# Nanobody substitutions against a clostridial PadR family regulator

The target is a PadR family transcriptional regulator from Clostridia.

Target sequence, possibly a single domain: MDHGSGHRHGDCKCAGAPMERFVQPCLLLLLHRQSTHGYDLIHSLEEFGFTDNEADPGTVYRNLRRMEEEGLVSSRWETGGGGPAKRLYRLTPEGEELLHAWAESVEHNKQRLENFLSRYRREFNTGG

Starting nanobody, numbered sequentially rather than by an antibody scheme: EVQLVESGGGLVQAGGSLRLSCVASGIDFVNAALAWYRQPPGNERDWVATIKGSNLKYADSVKGRFTVSRDNAKNTLYLQMNSLEPEDTATYYCWDMDHEIWGQGTLVTVSS

Predicted structure:
Amino acid sequence: MDHGSGHRHGDCKCAGAPMERFVQPCLLLLLHRQSTHGYDLIHSLEEFGFTDNEADPGTVYRNLRRMEEEGLVSSRWETGGGGPAKRLYRLTPEGEELLHAWAESVEHNKQRLENFLSRYRREFNTGG
Amino acid sequence: EVQLVESGGGLVQAGGSLRLSCVASGIDFVNAALAWYRQPPGNERDWVATIKGSNLKYADSVKGRFTVSRDNAKNTLYLQMNSLEPEDTATYYCWDMDHEIWGQGTLVTVSS
């Protein structure tokens, strides 16, 4: 998954792929560490540098629902039975498999970006 | 049963102010993670603001103009909207994140 196809127009991003595509792999990684509830996931996404607009609750919950439909995560209502329950999300074996595939793709992309910057620095002699 | 009921919408002139209310029942309101969303005519729902405990977050388009607050004694979440613009015209929804329950919405129309 090395290209940002999937947008209709405005697809070309000078800085790279849109951050919204990165929400899914970050959620998979967070759930690998710990099964948890939706709000905790929203809060933890700040660690990856998402703006509040990029990781608003609706976007996060849509990703969780889609991933559950695809079998990448599962959920259950966590309750004592007396009051309203919270949904607990967890990573499935299929989700972990996709997480590893994402990590490989991200590494490949990182190498491409470093190659560009290396050539840029040589051309303009900008040290770093 | 979890229920959220929004109210306070109406017609207001650009530059004006309006306060929306969301009355919640069937939840632990003090500890609830709640949000305001809005749906402009013919468009998808857009995030407006989130509140959990003392943690408040606002969409960039409303920062400095909108304020979220709550009254725990009345189980009511508020959205104070100031300096309203025609682009703020939408149906405003209250959302309970933990229970994934939406209210029915309240319509705000801002005329230029």

All structures and binding outcomes here come from computation, and none has been measured experimentally.

## The CDR loops around target Y39, N53 and P84

Round 1 makes two substitutions in the binder, A33P in CDR1 and H99T in CDR3. A33 rests against target Y39, and H99 against target P84. The pair comes out ahead of the starting design in the prediction, and both are carried forward. Each new residue keeps its predecessor's partner. Proline may stiffen CDR1 beside the tyrosine ring, and threonine may fit the P84 loop more compactly, but the credit cannot be divided between them.

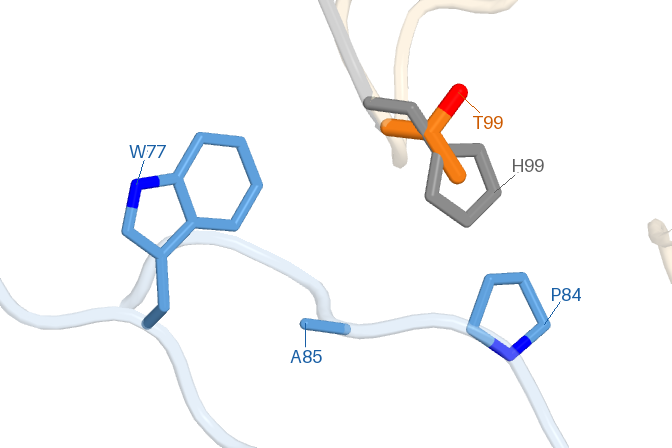
H99T beside target W77, P84 and A85, with the old side chain in gray, the new one in orange and target residues in blue. Dashes in these pictures mark polar contacts in a single prediction; the text goes by what most predictions agree on, which may be fewer bonds.

Round 2 tries A59V in CDR2, where the alanine only grazes target N53. It comes out behind the best design so far in the prediction. Valine is no more engaged with N53. Binder E100 gains packing with target R87, but binder Y37 loses its hydrogen bond to target D56, and binder W47 and W95 lose contact with target N53 and P57, respectively. The branched side chain may shift how the nanobody sits.

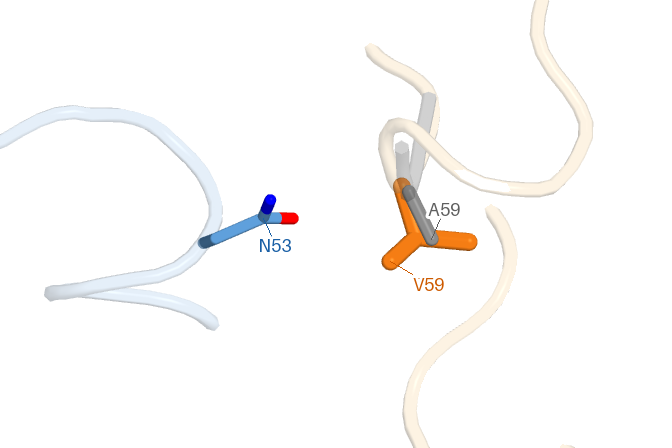
A59V shown with target N53.

In round 3, A32S changes a CDR1 residue with no consistent target contact. The prediction puts it level with the best design so far, and A32 stays. Serine also finds no steady partner, so its hydroxyl seems to add nothing.

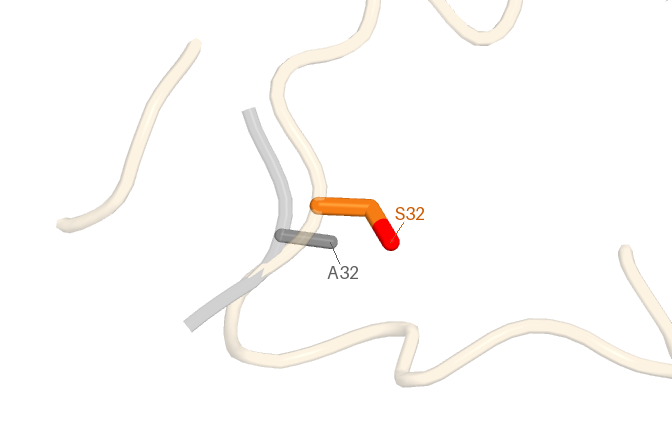
A32S, with no target residue near enough to draw.

## CDR3 and CDR2 at the target's charged patches

Round 4 introduces E100R in CDR3. The glutamate lies against target Y61 and W77 and forms a salt bridge with target R87. This variant comes out far behind in the prediction, with no reliable bound arrangement. Reversing the charge probably turns attraction to R87 into repulsion.

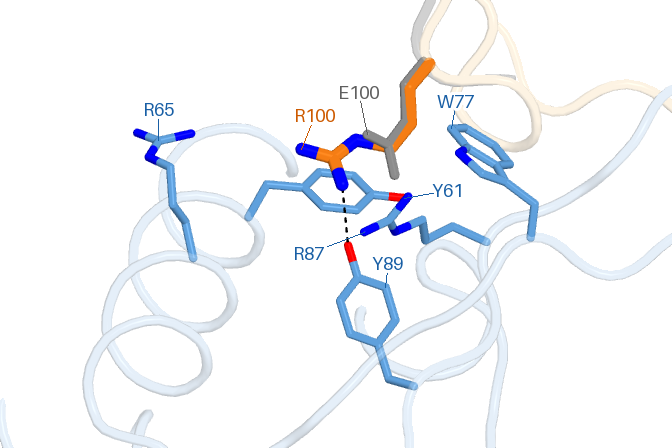
E100R among target Y61, R65, W77, R87 and Y89.

Round 5 pairs Y58W in CDR2 with T99S in CDR3. Y58 brushes target N53, while T99 sits against target P84. The predicted result is about even with the best design so far, and neither substitution is kept. Tryptophan only skims target D52 and N53, serine trades P84 for faint contact with target W77 and A85, and binder M97 loses contact with target Y39. Both positions look tolerant, although opposing effects could be cancelling.

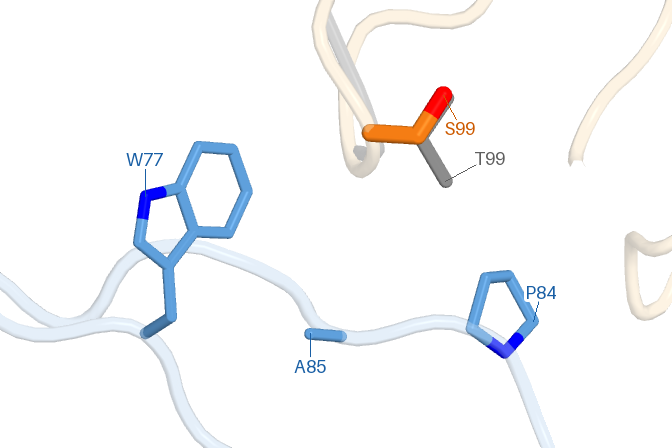
T99S near target W77, P84 and A85.

Round 6 combines K57Y in CDR2 with T99L in CDR3. K57 forms salt bridges with target E46 and D52 and also lies against D52, while T99 touches target P84. In the prediction the pair falls far behind, and the complex cannot be placed with confidence. Removing a positive charge from an acidic patch is a plausible cause, though the larger leucine may contribute.

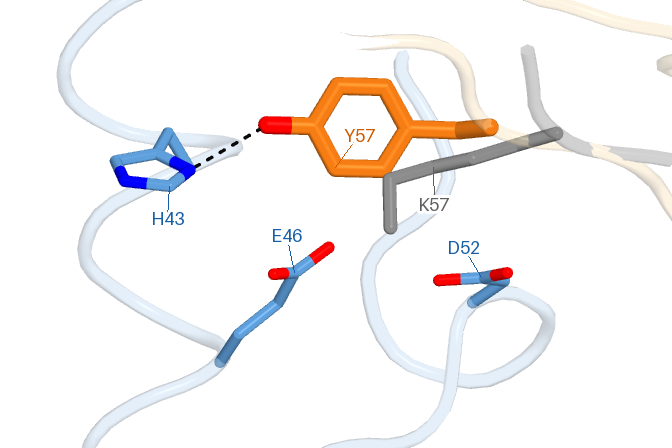
K57Y facing target H43, E46 and D52.

## The surface around target P57, Y61 and Y39

Round 7 makes T50H in CDR2 and W95I in CDR3. T50 is at the margin of target P57, and W95 covers target P57 and Y61. Together they come out behind in the prediction. Histidine now meets P57, but isoleucine has no lasting contact. Binder D98 gains a backbone-to-backbone hydrogen bond with target R87, and binder E100 packs closer to that arginine while leaving target W77. The binder's Y37 hydrogen bond to target D56 and its W47 contact with target N53 also go. Losing the broad indole ring may cost more than histidine returns, though neither substitution is tested alone.

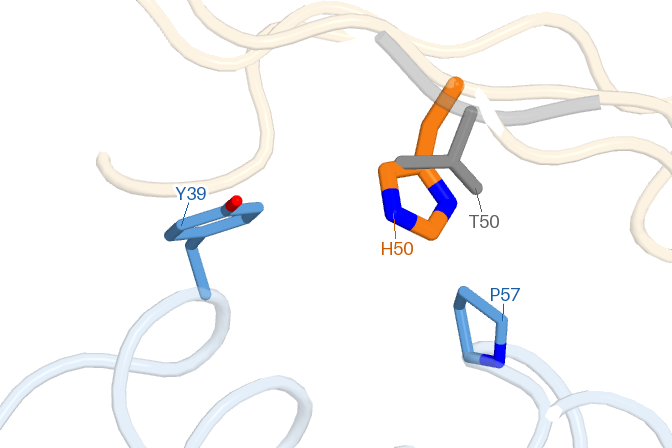
T50H next to target Y39 and P57.

Round 8 tests P33Y, replacing the CDR1 proline that lies against target Y39. The prediction places it far behind the best design so far. Tyrosine still touches Y39, and binder M97 gains target I42, but binder D60 loses both its packing and its backbone hydrogen bond with target N53. A large ring here may tilt the nanobody enough to loosen another part of the interface.

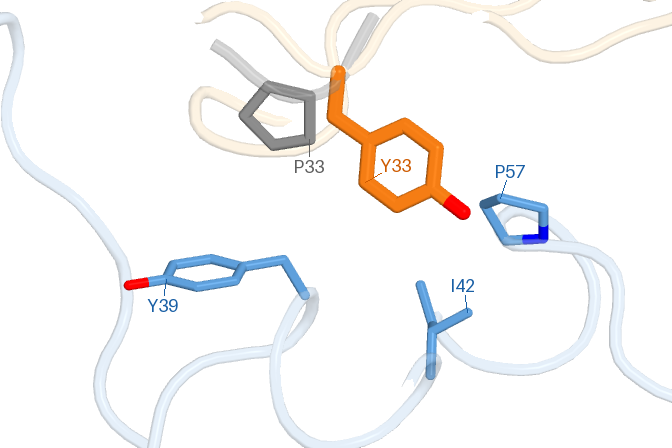
P33Y with target Y39, I42 and P57.

Round 9 brings together G26W in CDR1 and W95V in CDR3. G26 hardly reaches target P84, whereas W95 lies across target P57 and Y61. This design comes out behind in the prediction. W26 settles against P84, but V95 makes no steady contact. Binder T50 reaches target Y39, and binder D98 touches target H37 and hydrogen-bonds to the Y39 backbone. Meanwhile binder Y37 loses its bond to target D56, and binder W47 and D60 loosen from target N53. The resemblance to round 7 suggests that a short branched residue cannot stand in for W95, although a second substitution again clouds the reading.

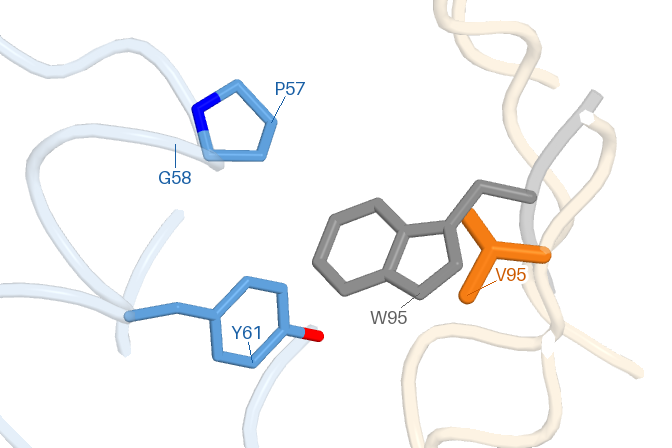
W95V beside target P57, G58 and Y61.

## The binder's charged residues and their neighbors

Round 10 changes CDR3 with D98E and E100P. D98 lies against target K86 and forms a salt bridge with it, while E100 touches target Y61 and W77 and pairs with target R87. The variant lands far behind in the prediction and yields no dependable complex. D98E preserves the charge, whereas E100P removes one and constrains the backbone. Proline is therefore the likelier culprit, consistent with round 4, but the longer side chain at 98 may matter too.

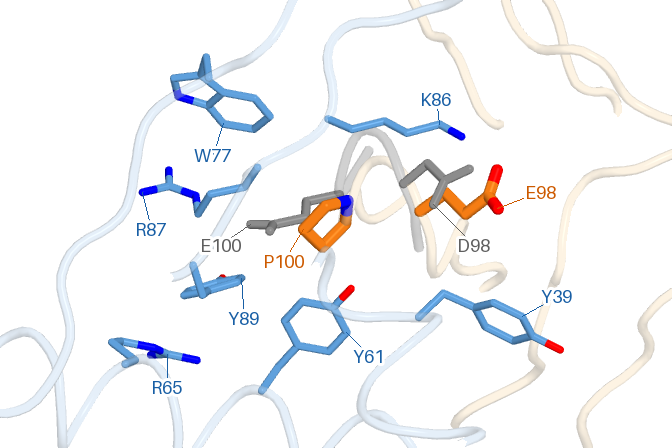
D98E and E100P amid target Y39, Y61, R65, W77, K86, R87 and Y89.

Round 11 makes K57A alone, removing the CDR2 lysine that pairs with target E46 and D52. It comes out far behind in the prediction. Alanine still touches D52, but the salt bridges are gone and no other contact is reported to change. This points to the lysine's charge and reach as its main contribution, and could also account for round 6.

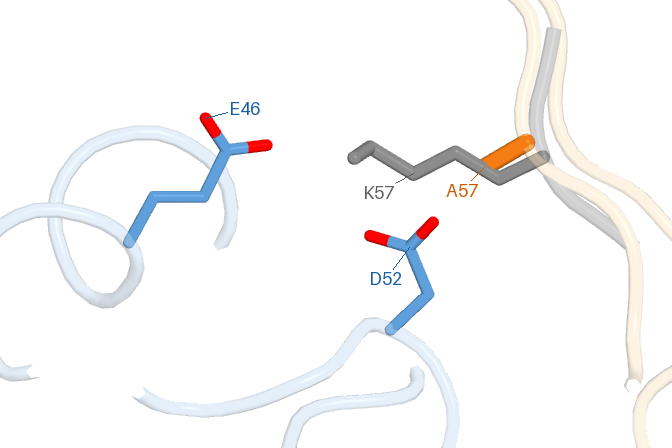
K57A opposite target E46 and D52.

## Binder position 97 and the groove by target Y39

Round 12 combines K52Q in CDR2 with M97S in CDR3. K52 rests on target Y39. M97 touches target Y39 and P57, and a backbone hydrogen bond links it to target Y61. The prediction leaves the pair far behind, without a trustworthy binding mode. Serine gives up most of methionine's nonpolar surface, and glutamine removes a charge beside an aromatic ring. Either could be responsible.

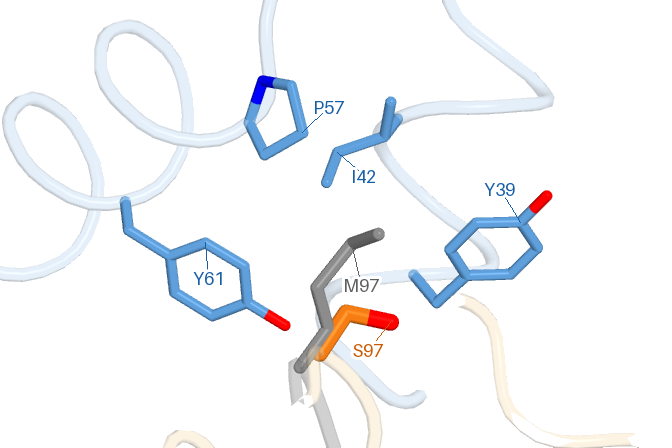
M97S with target Y39, I42, P57 and Y61.

Round 13 tries M97L alone, at the same methionine between target Y39, P57 and Y61. It comes out ahead in the prediction and is carried forward. Leucine keeps the P57 contact and the backbone hydrogen bond to Y61, but no longer touches Y39. Binder W95 gains contact with target G58, while binder D60 loses its packing with target N53. Leucine is still hydrophobic but less flexible, and may let CDR3 seat more snugly, though the contacts alone do not clearly explain the gain.

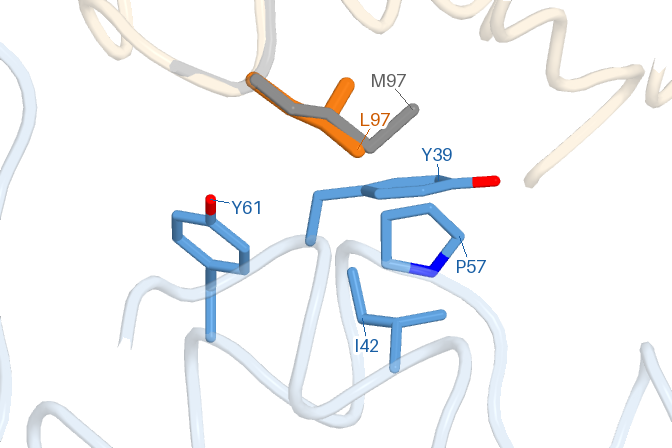
M97L surrounded by target Y39, I42, P57 and Y61.

## CDR3 beside target K86

Round 14 introduces D98W. In the best design so far, which now carries L97, this aspartate lies against target K86 without a steady salt bridge. The substitution comes out behind in the prediction. Tryptophan keeps the K86 contact, but binder E100 loses target W77. A small acidic residue may suit the lysine and the shape of the loop better than a bulky ring.

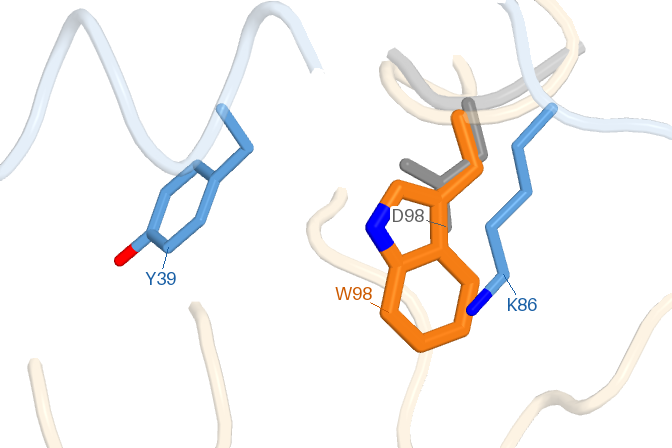
D98W near target Y39 and K86.

Round 15 replaces the same aspartate, still against target K86, with D98L. Here the prediction is far behind the best design so far. Leucine only brushes target Y39, A85 and K86. Binder L97 gains Y39, but binder I27 loses target P84 and binder E100 again loses target W77. Both substitutions at 98 remove the negative charge, and tryptophan may suffer less because it still lies against the lysine.

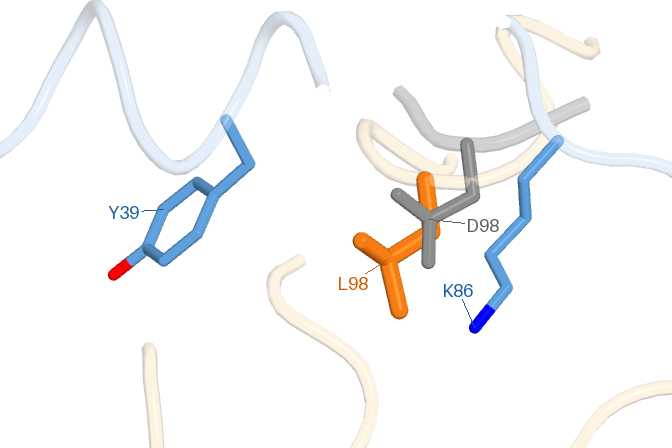
D98L alongside target Y39 and K86.

## CDR1 and the target's acidic patch

Round 16 makes I27V and P33E in CDR1, where I27 touches target P84 and P33 touches target Y39. The pair comes out far behind in the prediction, and its position on the target is unresolved. Glutamate puts a charge where a compact nonpolar ring sat, which seems the larger disturbance, but shortening I27 could also cost packing.

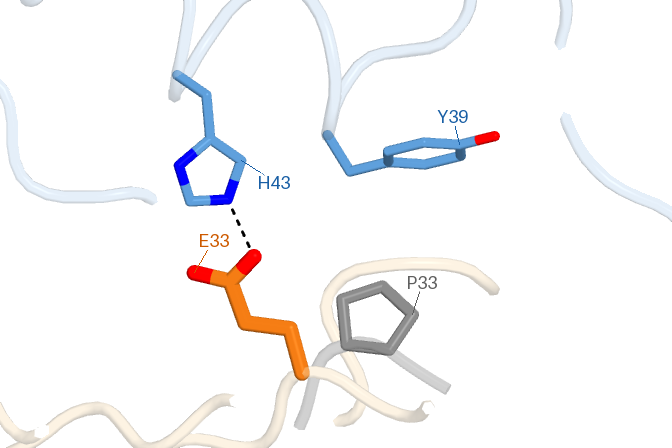
P33E next to target Y39 and H43.

Round 17 tests K57N at the CDR2 lysine that bridges to target E46 and D52. The prediction puts it behind the best design so far. Asparagine touches D52 and hydrogen-bonds to it, but does not engage E46. Binder L97 gains target Y39, and binder W95 loses target G58. The setback is milder than with alanine, although that was tested before M97L. A neutral hydrogen bond seems to replace only part of what the charge provides.

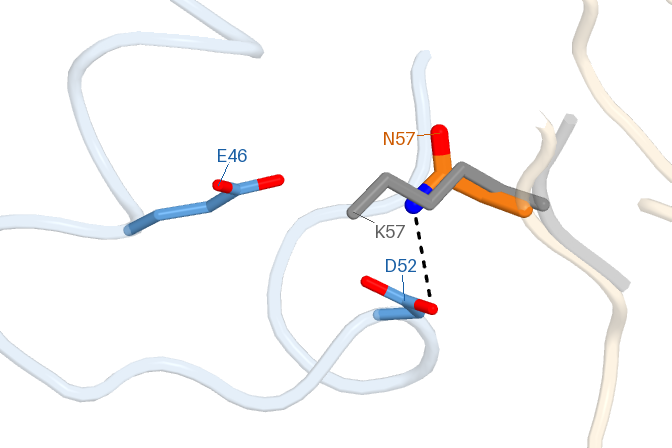
K57N with target E46 and D52.

Round 18 makes G26A in CDR1, where glycine just grazes target P84. It comes out about level in the prediction, and G26 is retained. Alanine's contact is equally faint, so the added methyl group appears to matter little.

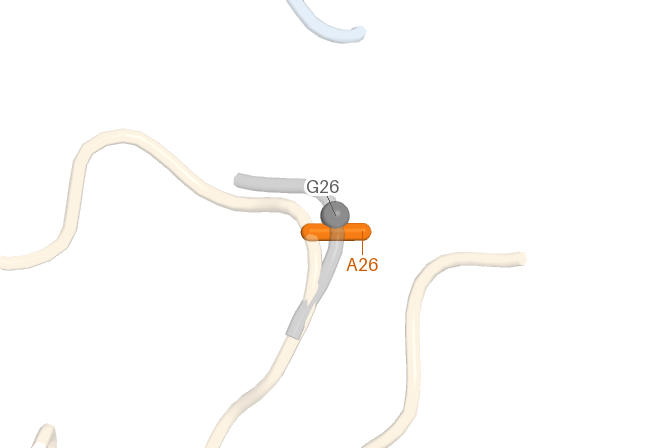
G26A, with no target residue within drawing range.

## The interface as a whole

The best design overall comes from round 13 and carries A33P, H99T and M97L. It comes out far ahead of the starting nanobody in the prediction, with a confidently modelled interface.

Final sequence: EVQLVESGGGLVQAGGSLRLSCVASGIDFVNAPLAWYRQPPGNERDWVATIKGSNLKYADSVKGRFTVSRDNAKNTLYLQMNSLEPEDTATYYCWDLDTEIWGQGTLVTVSS

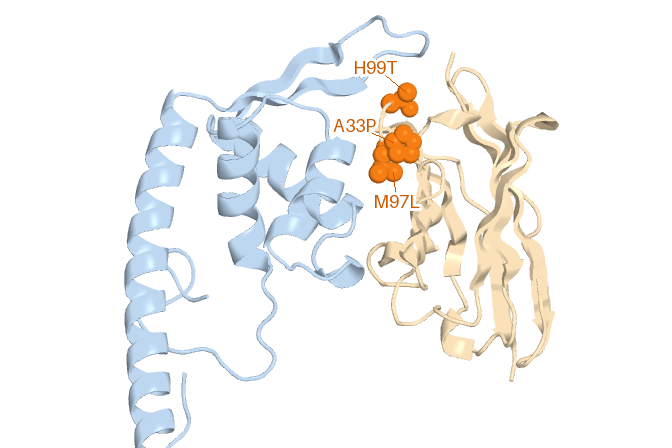
The whole final complex, with the target in pale blue, the binder in pale orange and side chains that differ from the start as orange spheres.

The predictions favor matching charges on either side of a nonpolar center. Binder position 57 calls for a long, positive side chain to reach target E46 and D52. Position 100 favors glutamate, which pairs with target R87 beside Y61 and W77, and position 98 favors aspartate next to target K86. Charge reversal at 100 and neutral replacements at 57 or 98 are best avoided.

In the center, the predictions favor leucine at binder position 97 and, on evidence from paired substitutions, tryptophan at 95, together covering target P57, G58 and Y61. Target Y39 is met by binder K52 and a compact residue at 33, where tyrosine is disfavored and glutamate is suspect. Binder V2, I27 and T99 gather around target P84.

Binder framework residues Y37, W47 and D60 hold the target stretch from D52 to G58. They are never substituted, but their contacts slip in several variants that fall behind, so added bulk at 33 or 59 is a risk. The modest changes tried at 26, 32 and 58 look tolerated, with no predicted gain.